# Editing a minibinder against a bacterial antiporter subunit

The target is a bacterial potassium/proton antiporter regulatory subunit (CPA2 family).

Target sequence: MSNVKETDLIGIGKKYQLETSYGDNVVIVIHDDGRRELYNYDEAENESRCVLTLNDEESRQVAGIIGGLSYKPKALETIEVALDDLMIEWYKVPNESKAITKTIGELEVRKMTGASIIAAINQDETIINPGPDYIISSGITLIVAGKRNHIKLLKQILLDK

Starting binder: GLTPEEKSYFVAIGALMMNLTPEQKAKAADKLEKFVDFYKANGGKDLSPETKEVVDKFLDELLDYVKNGGEEFDFDWDLLLNQ

All structures and binding outcomes here are computer predictions, not measurements.

## Mutant 1: Tyr9Leu, Lys67Glu, Trp77Phe

The binder gets leucine in place of Tyr9, glutamate in place of Lys67 and phenylalanine in place of Trp77. Tyr9 rests on target Pro73 and Leu76, Trp77 meets target Ile128, and Lys67 has no consistent partner.

With these edits, the binder is expected to bind far less tightly, so the starting design remains the incumbent. No reliable bound arrangement emerges. Shrinking two aromatic contact residues may be responsible.

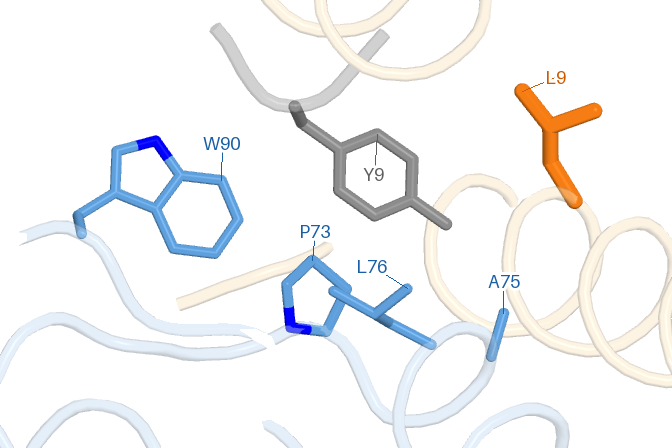
Leucine (new, orange) in place of Tyr9 (old, gray), overlaid on the earlier pose beside target Pro73 and Leu76 (blue). Here and below, any dashes link polar atoms that lie close in one sampled model; some don't hold up in repeat predictions, and the text doesn't count them.

## Mutant 2: Leu16Asn, Phe35Trp

Here we have asparagine in place of Leu16 and tryptophan in place of Phe35. The originals touch target Ile88 and Ala75, respectively.

This mutant is predicted to bind much less tightly than the incumbent. Both replacements keep those partners, but binder Gln24 loses target Leu83. A likely cost is burying a polar amide against isoleucine, which offers it no hydrogen bond.

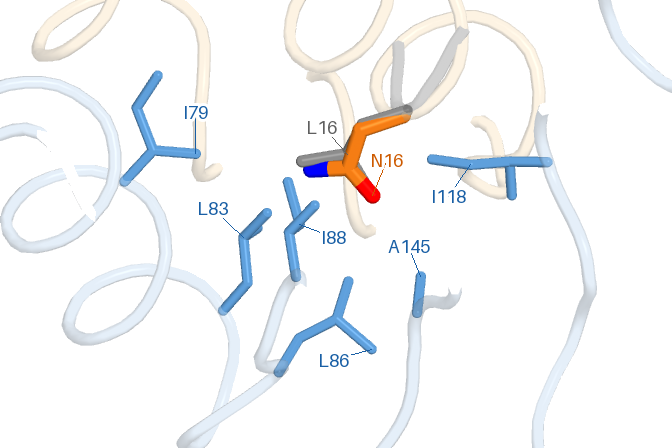
Asparagine in place of Leu16, near target Leu83, Leu86 and Ile88.

## Mutant 3: Tyr9Phe, Gln24Met, Leu81Met

This one carries phenylalanine in place of Tyr9, and methionine in place of both Gln24 and Leu81. On the target, Tyr9 touches Pro73 and Leu76, Gln24 touches Leu83, and Leu81 touches Thr126.

Relative to the incumbent, the edits make the modelled interaction far weaker. Phe9 and Met24 keep the same partners, while Met81 only grazes Thr126. The missing tyrosine hydroxyl may matter, but the contacts don't explain so large a drop.

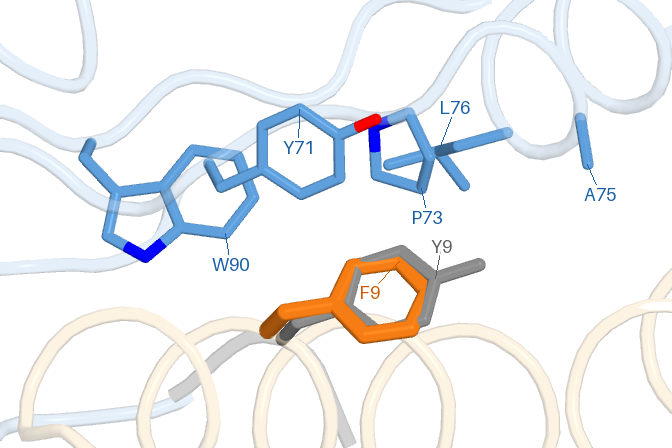
Phenylalanine in place of Tyr9, near target Tyr71, Pro73 and Leu76.

## Mutant 4: Lys31Glu, Asn42Glu

Binder helix 2 takes glutamate in place of both Lys31, which leans on target Thr78, and Asn42, which makes no lasting target contact.

With this pair, the binder is expected to bind more tightly, and both edits carry forward. Glu31 hydrogen-bonds to Thr78 and lies against it and target Ile79, while Glu42 stays out of the interface. A carboxylate is a good acceptor for a threonine hydroxyl, so Glu31 is the likelier contributor, though it isn't tested alone.

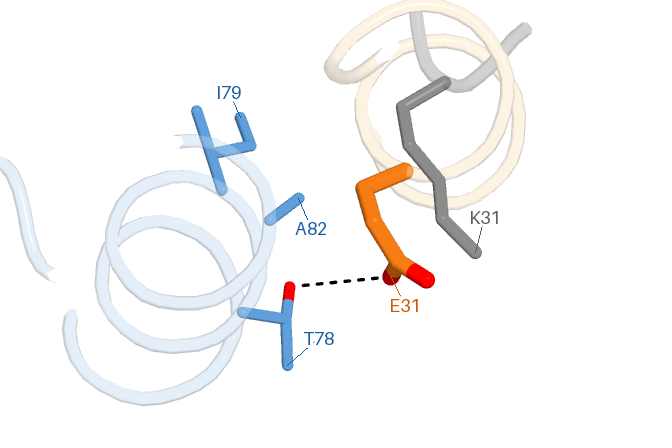
Glutamate in place of Lys31, near target Thr78 and Ile79.

## Mutant 5: Asn19Tyr, Phe35Tyr

Next comes tyrosine in place of both Asn19 and Phe35. Asn19 touches target Ile118 and hydrogen-bonds to target Asn129, while Phe35 sits on target Ala75.

The mutant is predicted to bind about as tightly as the incumbent, which stays. Tyr19 trades the hydrogen bond for packing across target Ser116, Ile118 and Ala145. Tyr35 keeps Ala75, and binder Glu31 loses target Ile79. The gains and losses plausibly cancel.

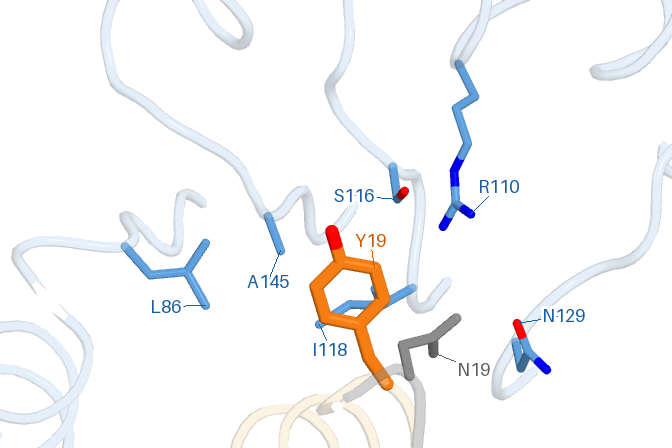
Tyrosine in place of Asn19, near target Ser116, Ile118, Asn129 and Ala145.

## Mutant 6: Val11Phe, Ala15Val

Binder helix 1 gets phenylalanine in place of Val11, which touches target Thr126, and valine in place of Ala15, which touches target Ile118.

Compared with the incumbent, the computed interaction is much weaker. Phe11 spreads over target Ala119, Ile121, Thr126, Ile128 and Ile143, and Val15 adds Ile128. However, binder Ala12 loses Ile143 and binder Leu81 loses Thr126. The added bulk may prop the helix off the target's strands.

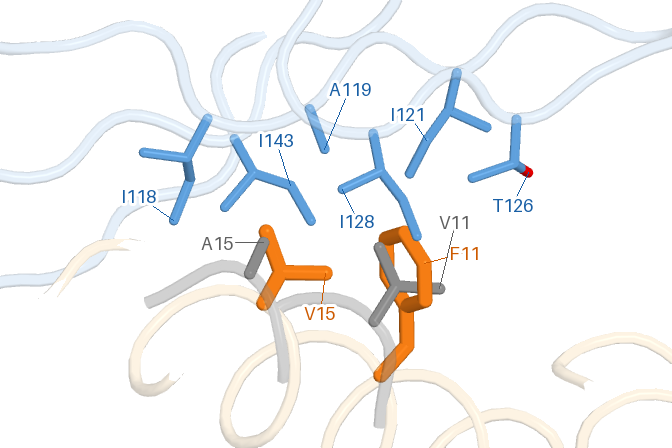
Phenylalanine in place of Val11 and valine in place of Ala15, near target Ile118, Thr126 and Ile128.

## Mutant 7: Ala12Met, Ala15Leu

The edits are methionine in place of Ala12, which faces target Trp90 and Ile143, and leucine in place of Ala15, which faces target Ile118.

With both, the binder is expected to bind far less tightly. Its placement is too uncertain to read contacts from. These alanines probably sit where the helix runs close to the target, leaving little room for long side chains.

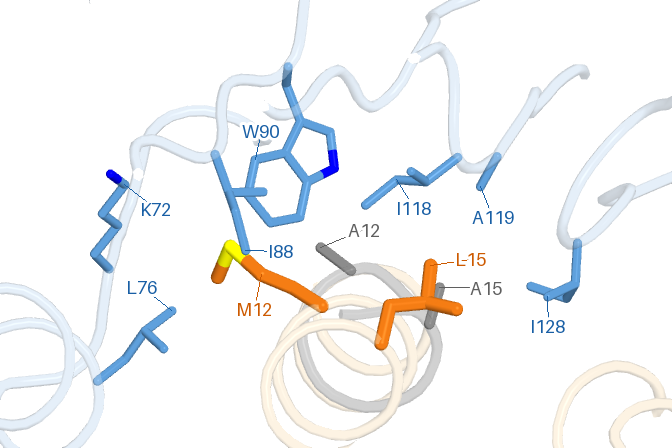
Methionine in place of Ala12 and leucine in place of Ala15, near target Ile88, Trp90 and Ile118.

## Mutant 8: Ser8Asp, Met18Ala

Now the binder has aspartate in place of Ser8 and alanine in place of Met18. Ser8 hydrogen-bonds to target Trp90, and Met18 lies on target Ile128.

This version is predicted to bind much less tightly than the incumbent. Asp8 touches Trp90 without the hydrogen bond and Ala18 falls short of the target, although binder Val11 gains target Ile143. A charge on a hydrophobic surface and the lost methionine packing could each hurt.

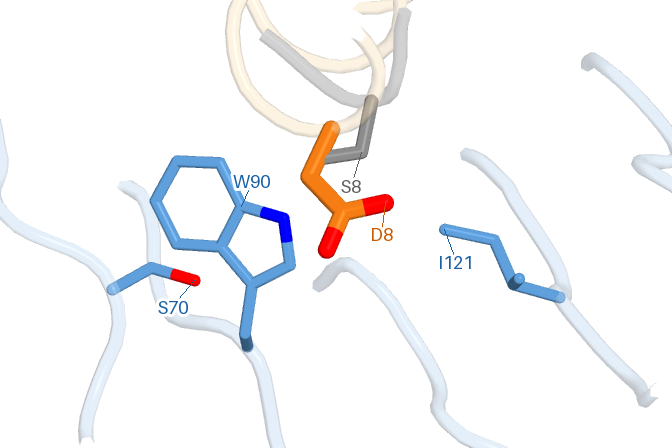
Aspartate in place of Ser8, near target Trp90 and Ile121.

## Mutant 9: Ser8Ile, Ala12Gly, Leu81Met

This mutant has isoleucine in place of Ser8, glycine in place of Ala12 and methionine in place of Leu81. Ser8 hydrogen-bonds to target Trp90, Ala12 touches target Trp90 and Ile143, and Leu81 touches target Thr126.

Relative to the incumbent, the edits make the predicted interaction stronger, and all three are kept. Ile8 nestles against target Trp90, Ile121, Thr141 and Ile143, while Gly12 and Met81 only brush the surface. Binder Val11 gains Ile121 and Ile143, and binder Ala15 gains target Ile128. My reading is that isoleucine covers a hydrophobic patch while glycine lets the helix settle closer.

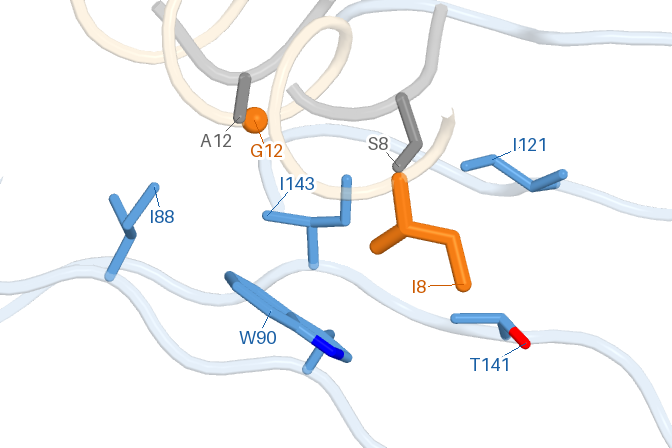
Isoleucine in place of Ser8 and glycine in place of Ala12, near target Trp90, Ile121 and Ile143.

## Mutant 10: Tyr9Gln, Leu16Phe

Here it is glutamine in place of Tyr9 and phenylalanine in place of Leu16. Tyr9 rests on target Pro73 and Leu76, and Leu16 on target Leu86 and Ile88.

With these edits, the binder is expected to bind more tightly, and it becomes the incumbent. Gln9 hydrogen-bonds to the backbone of target Tyr71 and touches target Pro73 and Trp90. Phe16 reaches target Leu76, Leu83, Leu86, Met87, Ile88 and Ala145, though binder Ile8 loses target Ile143. A better-filled hydrophobic pocket, the new hydrogen bond or both could account for the gain.

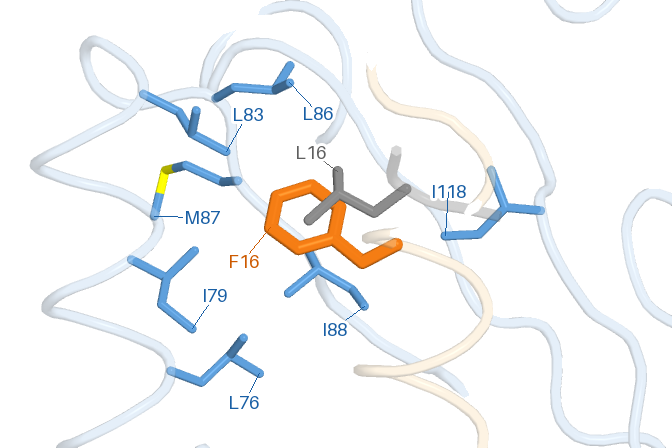
Phenylalanine in place of Leu16, among target Leu76, Leu83, Leu86 and Ile88.

## Mutant 11: Ile8Phe, Gln9Val, Gln24Leu

The binder takes phenylalanine in place of Ile8, valine in place of Gln9 and leucine in place of Gln24. Ile8 touches target Trp90, Ile121 and Thr141; Gln9 engages target Tyr71, Pro73 and Trp90; Gln24 meets target Leu83.

This mutant is predicted to bind less tightly than the incumbent. The replacements keep their packing partners, but valine's side chain cannot hydrogen-bond to Tyr71. Binder Lys27 also loses its salt bridge to target Asp84, and binder Phe16 loses target Met87. Polar interactions seem to be surrendered for little return.

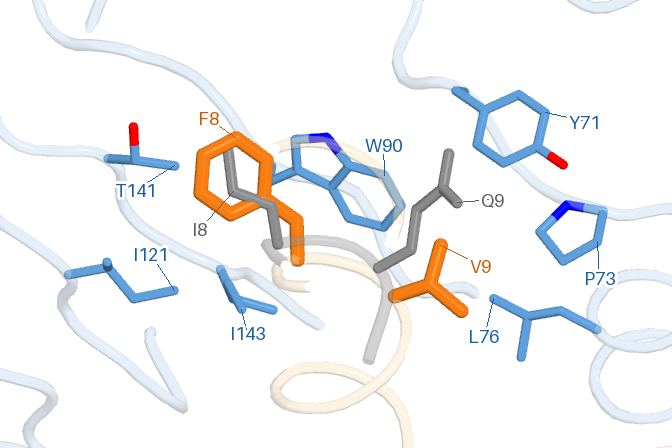
Phenylalanine in place of Ile8 and valine in place of Gln9, near target Tyr71, Pro73 and Trp90.

## Mutant 12: Leu2Tyr, Ile13Tyr, Glu31Asp

This time there is tyrosine in place of both Leu2 and Ile13, plus aspartate in place of Glu31. Leu2 has no regular partner, Ile13 touches target Leu76, and Glu31 hydrogen-bonds to target Thr78.

Against the incumbent, the modelled interaction is far weaker. Tyr2 stays unengaged, and the shorter Asp31 keeps its packing but loses the hydrogen bond. Tyr13 meets target Pro73, Leu76 and Trp90, while contacts shift at binder Ile8, Gln9 and Phe16, suggesting that the ring also crowds helix 1.

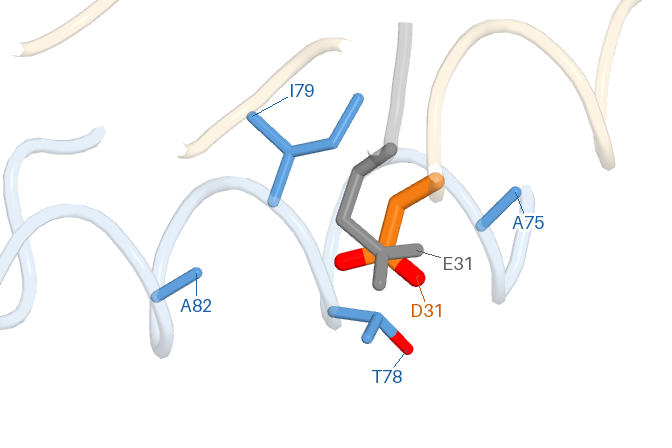
Aspartate in place of Glu31, near target Thr78 and Ile79.

## Mutant 13: Ala15Tyr, Lys27Met

The edits are tyrosine in place of Ala15, which touches target Ile118 and Ile128, and methionine in place of Lys27, which forms a salt bridge with target Asp84.

With this pair, the binder is expected to bind much less tightly. No dependable complex is predicted. Tyrosine probably doesn't fit alanine's space, and uncharged methionine cannot keep the salt bridge.

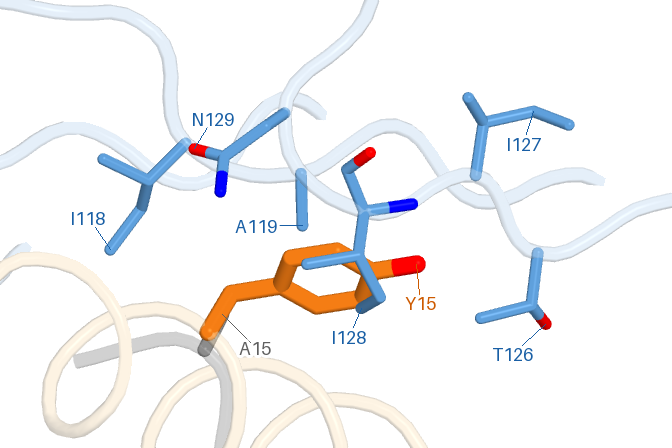
Tyrosine in place of Ala15, overlaid on the earlier pose beside target Ile118 and Ile128.

## Mutant 14: Glu6Asp, Ala15Gly, Asp46Leu

This one has aspartate in place of Glu6, glycine in place of Ala15 and leucine in place of Asp46. Of these, only Ala15 consistently touches the target, at Ile118 and Ile128.

The mutant is predicted to bind far less tightly than the incumbent, and its position on the target is uncertain. Losing alanine's methyl may cost both packing and helix stability, though the other edits could also disturb the fold.

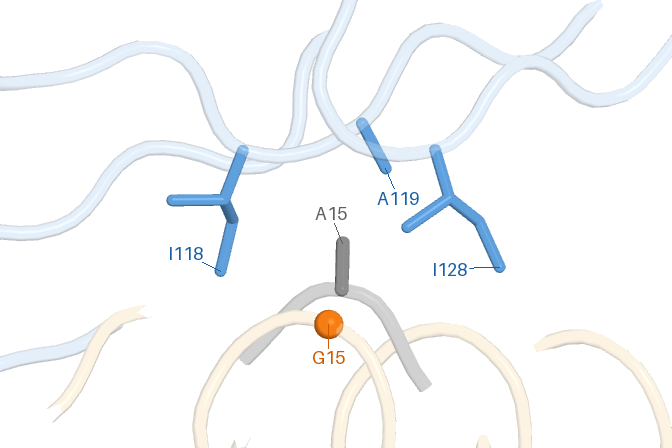
Glycine in place of Ala15, near target Ile118, Ala119 and Ile128.

## Mutant 15: Gly1Ser, Val11Phe, Met18Leu

The binder gets serine in place of Gly1, phenylalanine in place of Val11 and leucine in place of Met18. Gly1 has no stable partner, Val11 touches target Ile121, Thr126 and Ile143, and Met18 touches target Ile128.

Relative to the incumbent, these edits make the computed interaction much weaker. Ser1 hydrogen-bonds to target Glu57 and Arg60, Leu18 keeps Ile128, and Phe11 adds target Ala119, Ile127 and Ile128. Yet binder Ile8, Gln9 and Ile13 lose target Thr141, Trp90 and Leu76, respectively. As in mutant 6, the ring may gain contacts by unseating its neighbors.

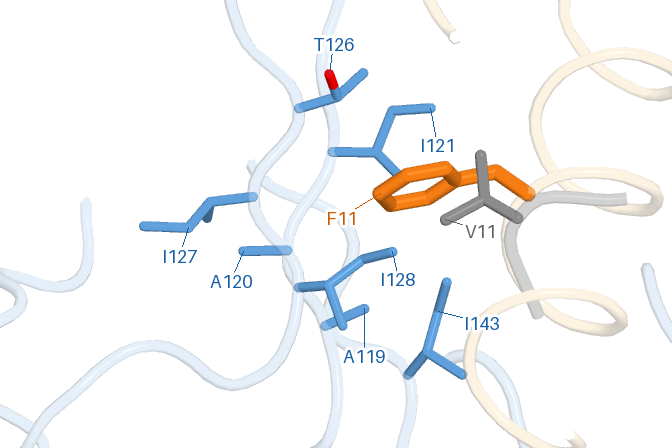
Phenylalanine in place of Val11, near target Ile121, Thr126 and Ile128.

## What this target wants

The best design overall is mutant 10, predicted to bind far more tightly than the start. It combines Ile8, Gln9, Gly12, Phe16, Glu31, Glu42 and Met81.

Final sequence: GLTPEEKIQFVGIGAFMMNLTPEQKAKAADELEKFVDFYKAEGGKDLSPETKEVVDKFLDELLDYVKNGGEEFDFDWDLLMNQ

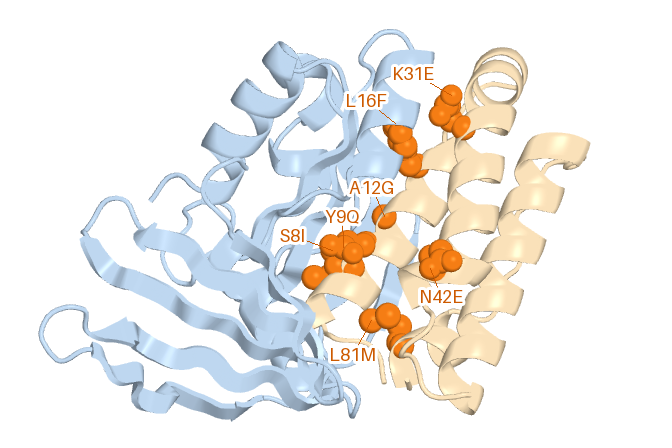
The final complex, with the target pale blue, the binder pale orange and side chains that differ from the start as orange spheres.

The predictions favor a first helix fitted closely to the target's hydrophobic strands. On the binder, that means isoleucine at 8 beside target Trp90, compact valine at 11, a tiny residue at 12, alanine at 15, phenylalanine in the leucine-rich pocket at 16, and methionine at 18 over target Ile128.

Around that core, they favor polar side chains with enough reach: binder Gln9 to the target's Tyr71 backbone, Lys27 to target Asp84, and Glu31 to target Thr78.

They disfavor bulk at binder positions 11, 12 and 13, every replacement tried at 15, aspartate at 8 or 31, asparagine at 16, and purely hydrophobic side chains at 9. Every mutant combines edits, so these single-position preferences remain inferences.